The starting design is a 65-residue minibinder that rests its first and third helices against a DUF551 domain-containing protein from Lachnospiraceae. All structures and binding effects described here come from computation, and none has been measured in a laboratory.

Target sequence: MDVKKTKVESLDIIVTMMEDKPYYRIKYKEIGSDHFCIGYSSYRLDYVLEWKKQYFELVESEAGAGWGWIPCSERLPENAMNVIAQFSDGTVTELRYAGNGIFEGIYEYSTRVIIAWMPLPEPYEGE

Starting binder sequence: QKLSKEQQMMLQNAKLIAKENEIPVDEEFFEFLKKLAEEGKGMSDYEFMKFLNERYSAFVKRKRQ

Predicted structure:
């Protein structure tokens, strides 16, 4: 009997110290979902890995769905902010969006040169 | 008919996930978890995970309306 796998856009094993031992938890998000779900957990990493393999399918999304890239032709940031920006030549770096279609780095770049952007990632919250 | 250790931990981990989903961990949330613990007795770990997340998704939708 084939178990139908849950298709997910994110799938992580989170390690938490419980009673001074590592405890492994699956955190996942279904395709198009607006919230994280609670997966299986155990002190046995091999059980968690097998569960992950057996019941989940991580699906890579096309640009703009799972990777967070926003084409400048679709929309620009609403406010001045630092962003991850992609140049037309494929280079990726952090730039400051200053408004009015201008990205600031070593030089000022227009959307002729900056073709896509995304917000900076959330800070690491690990110990 | 007790929840397995893993099932109990899934409920405890719901608090951590609620914070990441920006859902208040308040009295209503604890009552929700208490109800799930009662309704989930006798389920396998796989059944419980599916049940928990079906109810959790509905809870999230209600809190966001």
């Amino acid at each position: 009997m084939d178990v139908k796998k849950t298709k997910v856009e994110s799938l992580d094993i989170i390690v938490t110290m419980m009673e001074d031992k590592p405890y492994y938890r699956i955190k996942y998000k279904e395709i198009g979902s607006d919230h994280f779900c609670i997966g299986y957990s155990s002190y046995r990493l091999d059980y968690v890995l097998e569960w992950k393999k057996q019941y989940f399918e991580l699906v890579e999304s096309e640009a703009g769905a799972g990777w967070g890239w926003i084409p400048c032709s679709e929309r620009l940031p609403e406010n001045a902010m630092n962003v991850i920006a992609q140049f037309s030549d494929g280079t990726v770096t952090e730039l400051r969006y200053a408004g009015n279609g201008i990205f600031e780095g070593i030089y000022e770049y227009s959307t002729r040169v900056i073709i896509a952007w995304m917000p900076l990632p959330e800070p690491y919250e690990g110990e | 008919q007790k929840l397995s250790k893993e099932q109990q931990m899934m409920l405890q981990n719901a608090k951590l996930i609620a914070k990441e989903n920006e859902i208040p961990v308040d009295e209503e949330f604890f009552e929700f978890l208490k109800k799930l613990a009662e309704e989930g007795k006798g389920m396998s770990d796989y059944e419980f995970m599916k049940f928990l997340n079906e109810r959790y998704s509905a809870f999230v939708k209600r809190k966001r309306q």

The two helices meet over a target loop running from D34 to S41. Binder residues N13, A14, I17, L52, N53 and Y56 gather around the loop's I38, while N21 and N53 hydrogen-bond to the loop backbone. Helix 1 also reaches target Y23, R25 and K27 on a neighboring strand, and helix 3 brings D45, Y46 and M49 against target W51. Each trial makes one or more replacements in the incumbent, the best design so far, and is compared with it.

Trial 1 makes the replacements M9V and M10L in helix 1, and association with the target is predicted to be favored over the starting design. M9 lies against target Y23 and M10 against Y40, whereas V9 meets target S41 and L10 covers I38 and G39. Binder N13 leaves target R25 and gains a hydrogen bond to S41, E6 reaches target W51, and I17 trades target K27 for C37. The shorter, branched side chains may let the helix settle closer along the loop, although their separate contributions are unknown. Both are carried forward in the new incumbent.

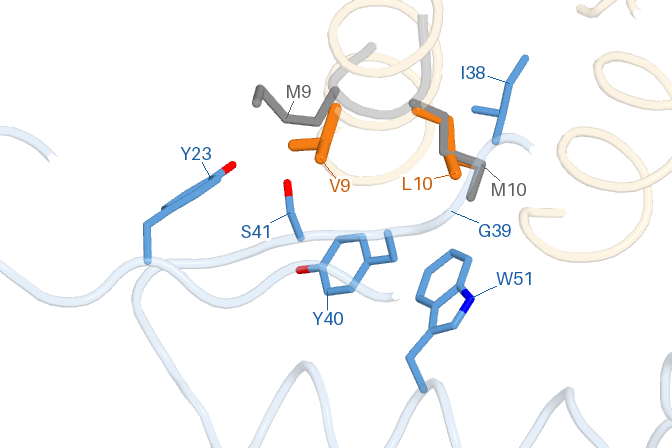
M9V and M10L near target Y23, I38, G39, Y40 and S41, with the old binder laid onto the new pose, old side chains in gray, new ones in orange and target residues in blue. The close-ups each come from a single predicted structure, whose polar contacts are dashed; the discussion ignores those that don't recur across predictions.

In trial 2, I17A and N53I together sharply reduce predicted affinity. In the incumbent, I17 rests on target F36, C37 and I38, and N53 hydrogen-bonds to target Y28 and the I38 backbone. Alanine gives up most of a nonpolar side chain, and isoleucine cannot make the amide's hydrogen bonds. No reliable pose emerges, and either change could be responsible.

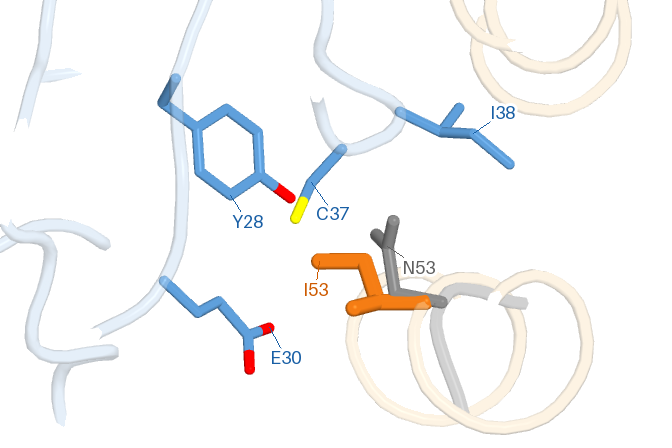
N53I beside target Y28, E30, C37 and I38, overlaid on the incumbent's pose.

Trial 3 pairs V9L with L16I, and the computed verdict is a much impaired binder. L9 touches target Y23, and its backbone hydrogen-bonds to Y23 and S41, while I16 keeps the contact that L16 has with target R25. However, binder N13 loses its hydrogen bond to target S41, E6 leaves target W51, and I17 leaves target C37. The new contacts appear to come at the expense of the helix's seating on the loop.

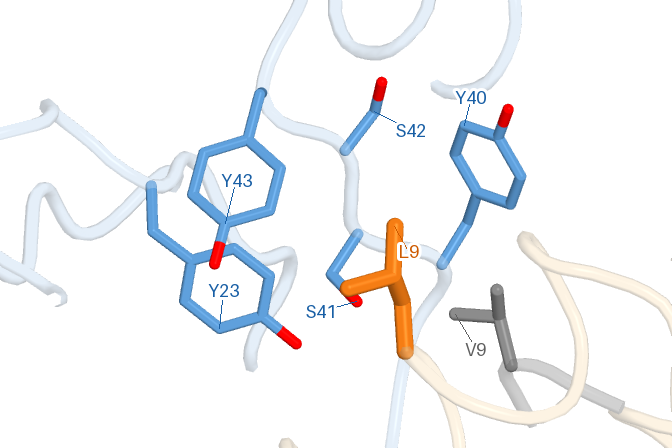
V9L with target Y23, Y40, S41, S42 and Y43.

For the binder carrying I17A alone, in trial 4, association is predicted to be strongly disfavored. The isoleucine spans target F36, C37 and I38, a patch that a methyl group probably cannot cover, and the variant has no dependable pose. This replacement is enough to account for trial 2, which leaves the effect of N53I unknown.

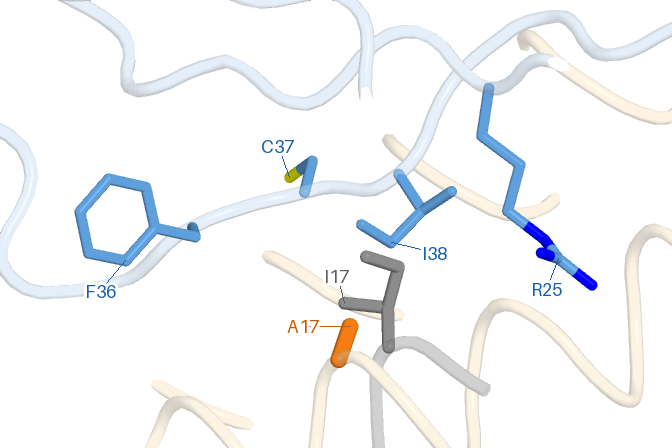
I17A with target R25, F36, C37 and I38.

The N13M and Y46S replacements of trial 5 greatly lower the modelled affinity. The incumbent's N13 hydrogen-bonds to target S41 and the G39 backbone. Its Y46 lies against target V3 and Y55 and hydrogen-bonds to T6 and to the backbone of K4 and T6. Methionine lacks the amide and serine lacks the ring's reach, so two polar anchors are plausibly lost together. The model finds no convincing pose.

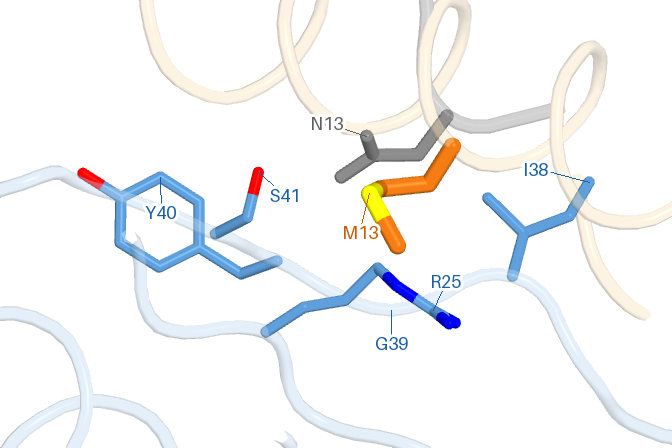
N13M near target R25, I38, G39, Y40 and S41, overlaid on the incumbent's pose.

Trial 6 combines M49I and L52K in helix 3 and yields a binder predicted to be far weaker. M49 contacts target W51 and F56, and I49 adds T6, Y28 and Y55. K52 gives up the leucine's packing on target I38 for a contact with C37 and a hydrogen bond to the I38 backbone. The pose shifts, and although binder Q12 gains hydrogen bonds to target T16 and R25, E6 and V9 lose their former partners. A branched residue at 49 or a charge beside I38 may displace the binder by more than the added contacts can repay.

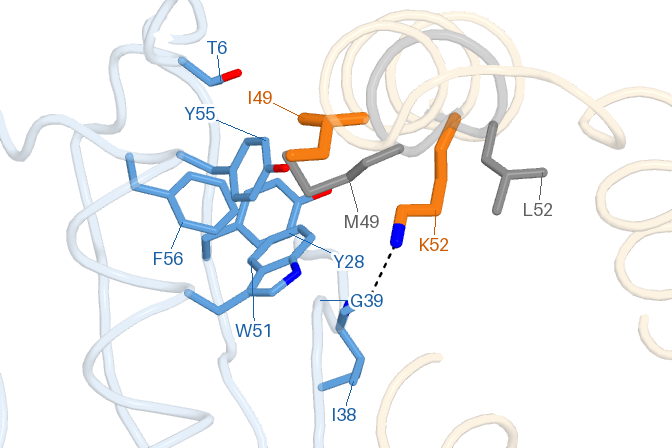
M49I and L52K among target T6, Y28, I38, W51, Y55 and F56.

With Y46D and S57M, in trial 7, the modelled association is heavily disfavored relative to the incumbent. Aspartate is too short to reproduce the tyrosine's packing on target V3 and Y55, and it cannot donate a hydrogen bond to the backbone. S57 only grazes target H35. The loss of Y46 is the likelier reason that no pose is well defined, but the trial does not isolate it.

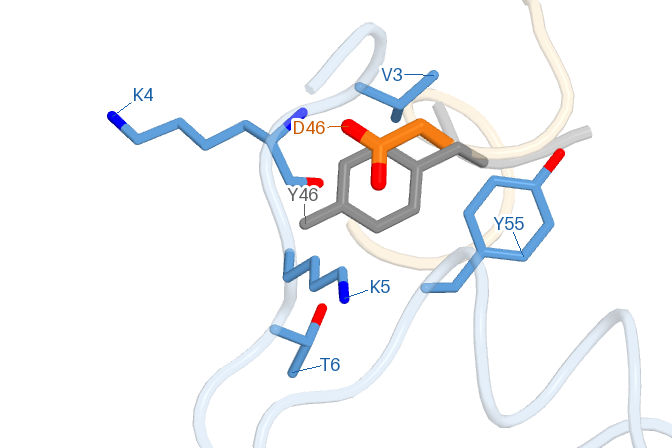
Y46D near target V3, K4, K5, T6 and Y55, overlaid on the incumbent's pose.

In trial 8, V9L by itself reduces predicted affinity. As in trial 3, L9 reaches target Y23 and forms backbone hydrogen bonds to Y23 and S41. Binder N13 exchanges its hydrogen bond to target S41 for one to R25, L10 leaves target I38, and E6 leaves target W51. The longer side chain seems to draw helix 1 toward the strand and off the loop. The penalty is smaller than in trial 3, suggesting that L16I adds a cost there that its unchanged contact does not explain.

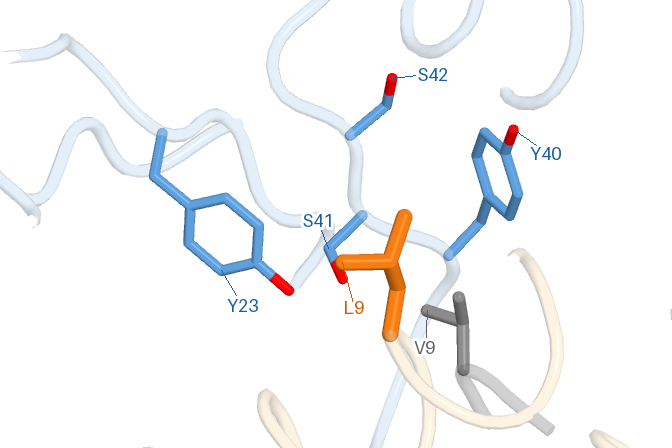
V9L with target Y23, Y40, S41 and S42.

Trial 9 introduces A14M and D45G, and the calculation returns a severely impaired binder. A14 sits against target I38, where a methionine may find too little room. D45 lies on target W51, and glycine both removes that side chain and tends to loosen a helix. With no trustworthy pose, the two explanations cannot be separated.

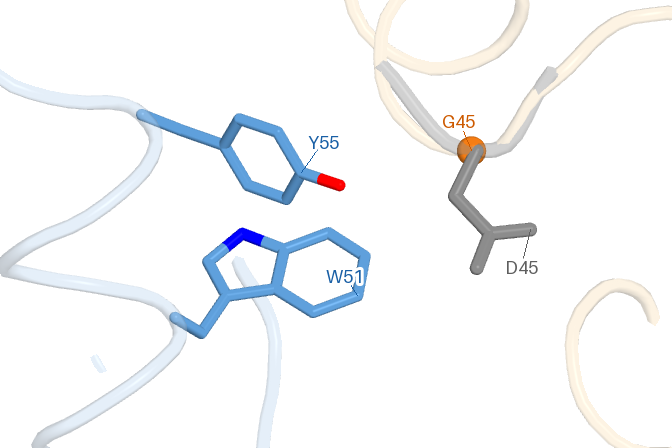
D45G beside target W51 and Y55, overlaid on the incumbent's pose.

For the L10H variant of trial 10, association is computed to be much less favorable. L10 lies over target I38 and G39, where the absence of a glycine side chain lets an aliphatic group approach the backbone. A flat, polar imidazole probably suits this surface poorly, and the binder no longer docks in a definite way.

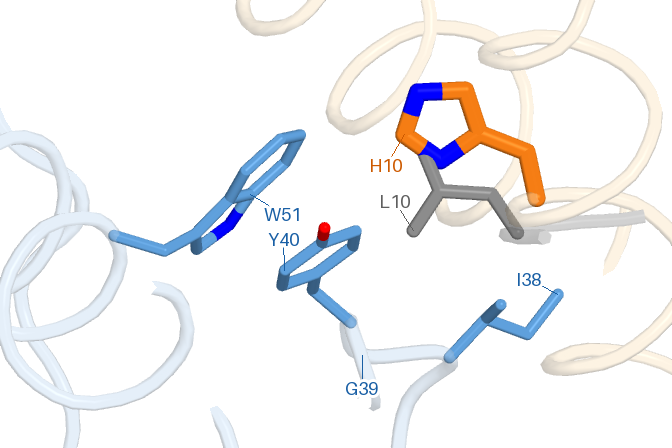
L10H near target I38, G39, Y40 and W51, overlaid on the incumbent's pose.

The E54K replacement of trial 11 enhances predicted affinity. Neither glutamate nor lysine at this helix 3 position makes a lasting contact with the target, so the contacts do not explain the gain. The charge reversal might act at a distance on a target that is acidic overall, or alter interactions within the binder. K54 joins V9 and L10 in the new incumbent, where L10 also touches target Y40.

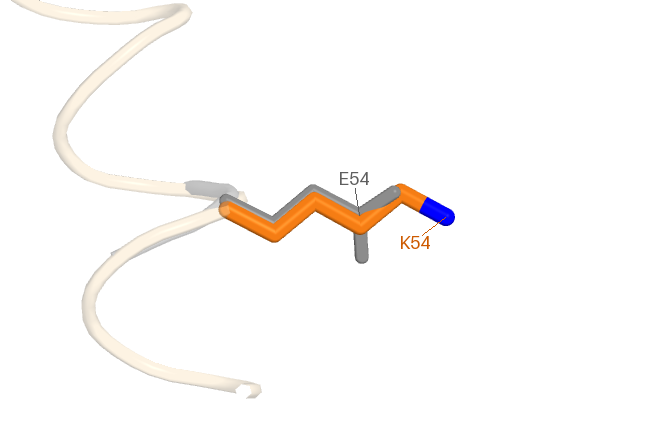
E54K, with no target residue close enough to be drawn.

Trial 12 brings L10W and N13Y, and the predicted result is a far poorer binder. W10 retains target Y40, adds S41 and hydrogen-bonds to its backbone, but no longer covers I38 and G39. Y13 packs against target M18 and Y23 in place of the asparagine's hydrogen bonds to G39 and S41. Binder E6 also loses target Y40 and W51. Together, the two large rings appear to prevent the close fit that the smaller residues make with the loop.

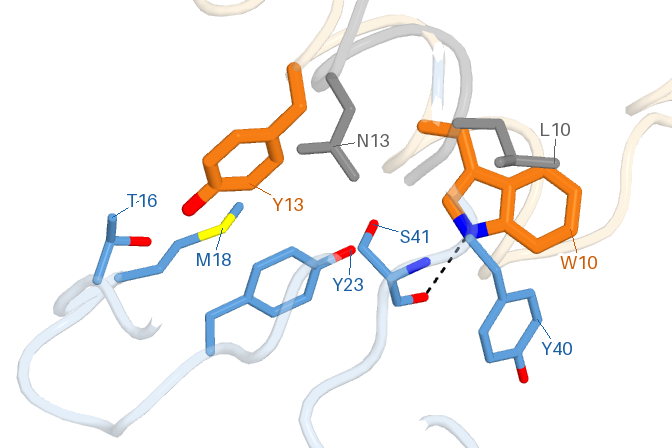
L10W and N13Y with target T16, M18, Y23, Y40 and S41, the old binder laid onto the new pose.

With E20D, in trial 13, association is expected to be less favorable than for the incumbent. Both acids form salt bridges with target R25 and K27, and D20 also packs against K27, while binder L10 loses touch with target Y40. The contacts explain little here. Aspartate's shorter reach and lower helix propensity may make the same ion pairs more costly to form.

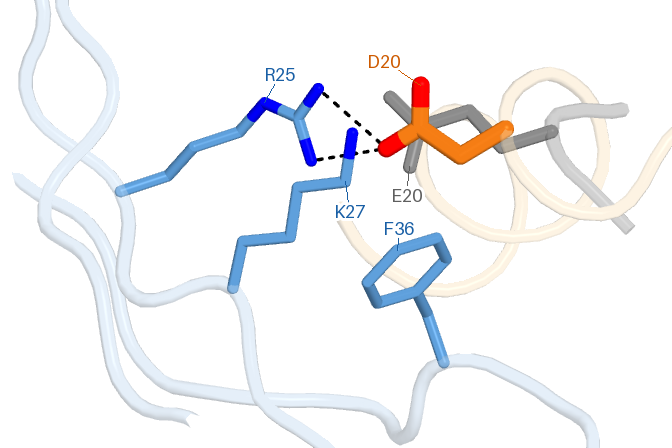
E20D with target R25, K27 and F36.

In trial 14, E20L and M49L together cause a large drop in computed affinity. Leucine at 20 cannot pair with the charges of target R25 and K27. Leucine at 49 stays nonpolar, but its branched shape may fit target W51 and F56 less well than a flexible methionine. The pose is left undetermined, as is each replacement's share of the loss.

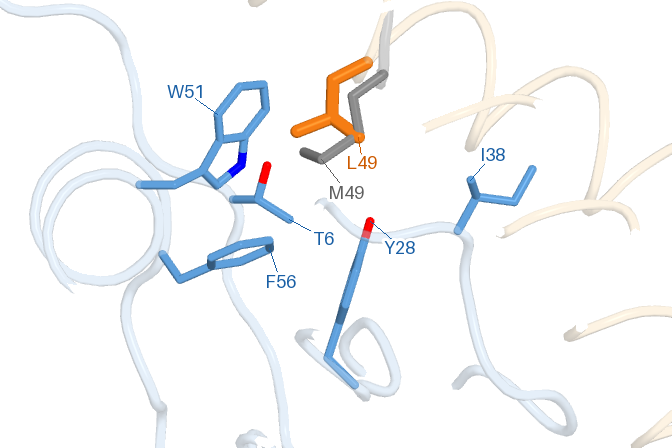
M49L near target T6, Y28, I38, W51 and F56, overlaid on the incumbent's pose.

Trial 15 tests L10K, and the modelled verdict is a greatly weakened binder. The leucine is seated on target I38, G39 and Y40, none of which offers a countercharge. Lysine would probably have to shed water there with little in return, and no credible pose is found. Like histidine, it points to a need for nonpolar character at this position.

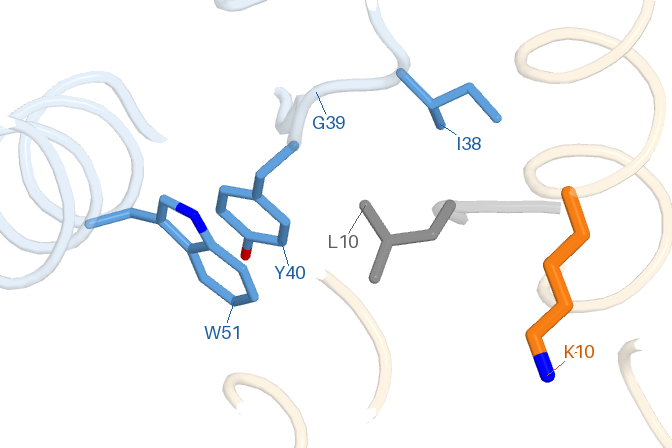
L10K near target I38, G39, Y40 and W51, overlaid on the incumbent's pose.

For the binder carrying M49H and Y56F, in trial 16, association is predicted to be far less favorable. Histidine puts a rigid, polar ring where methionine meets target W51 and F56. Phenylalanine keeps the ring that binder Y56 lays against target H35 and I38, dropping only the hydroxyl. M49H is the more drastic change and the likelier cause, though neither is tested alone and the pose is too uncertain to inspect.

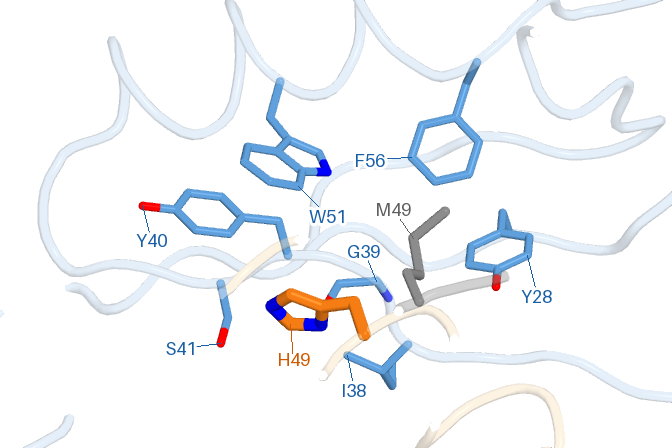
M49H among target Y28, I38, G39, W51 and F56.

The V9D and Y56L replacements of trial 17 steeply reduce the expected affinity. Aspartate places a charge where valine rests on target S41, and leucine removes the aromatic face presented to target H35 and I38. Either could disturb the fit along the loop, and the variant has no settled pose to distinguish them.

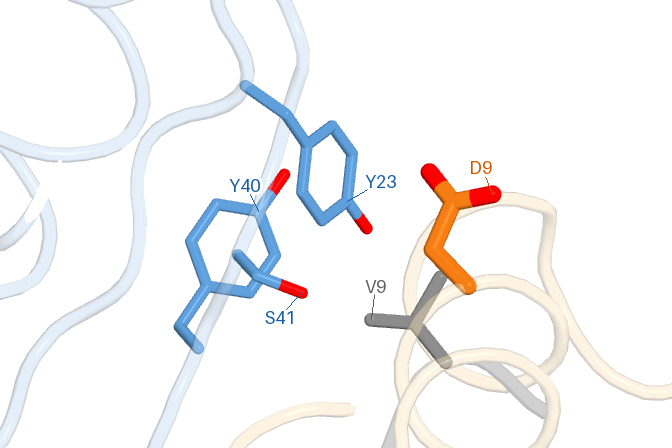
V9D with target Y23, Y40 and S41.

Trial 18 joins L10F with I17S, and the prediction is a much impaired binder. Phenylalanine is bulkier than the leucine on target I38, G39 and Y40, while serine is small and polar where isoleucine covers target F36, C37 and I38. No reliable pose results. Given the effect of I17A, the serine may well be sufficient, so little can be concluded about L10F.

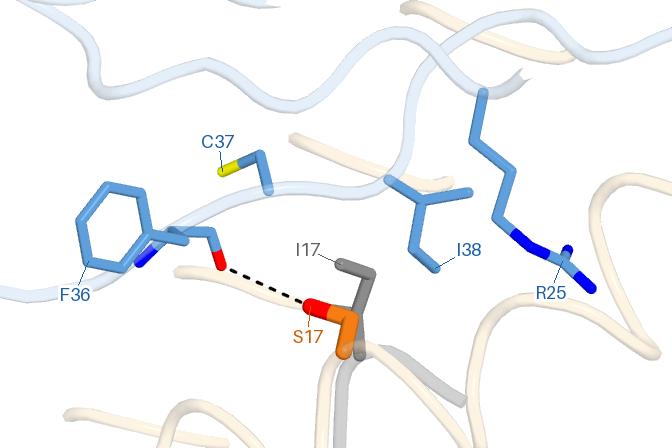
I17S with target R25, F36, C37 and I38.

The best design overall is the incumbent from trial 11, carrying M9V, M10L and E54K. It is predicted to bind far better than the starting design, and its interface is modelled with confidence.

Final binder sequence: QKLSKEQQVLLQNAKLIAKENEIPVDEEFFEFLKKLAEEGKGMSDYEFMKFLNKRYSAFVKRKRQ

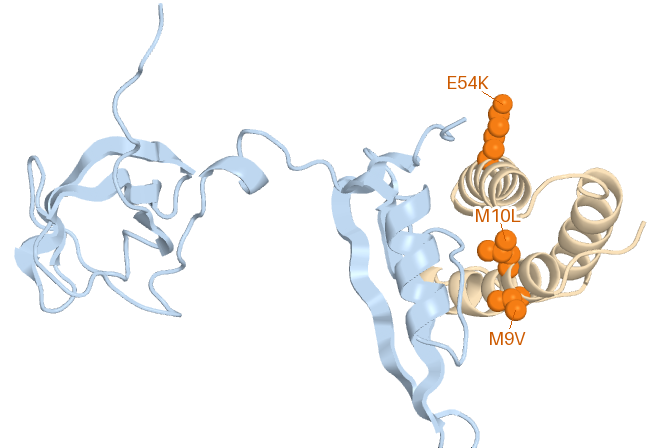
The whole final complex, with the target in pale blue, the binder in pale orange and the side chains that differ from the start as orange spheres.

The predictions favor a binder that closely encloses the target loop around I38. Single replacements give the clearest guidance: isoleucine at binder position 17 to cover target F36 to I38, leucine at 10 over I38 to Y40, and a compact valine at 9 beside S41. Glutamate is preferred to aspartate at 20, facing target R25 and K27, and lysine to glutamate at 54, for reasons the contacts leave open.

The rest of the interface is supported less directly, by the modelled contacts and by paired replacements. Binder N13, N21 and N53 supply amides to the loop backbone, while A14, L52 and Y56 complete the nonpolar surround of target I38. Binder M49 adapts to target W51 and F56, and Y46 combines ring packing with hydrogen bonds near the target's N-terminus. The predictions argue against shrinking position 17, lengthening position 9 and putting polar or charged groups at 10. They also discourage gaining contacts on the neighboring strand at the price of the close fit and hydrogen bonds along the loop.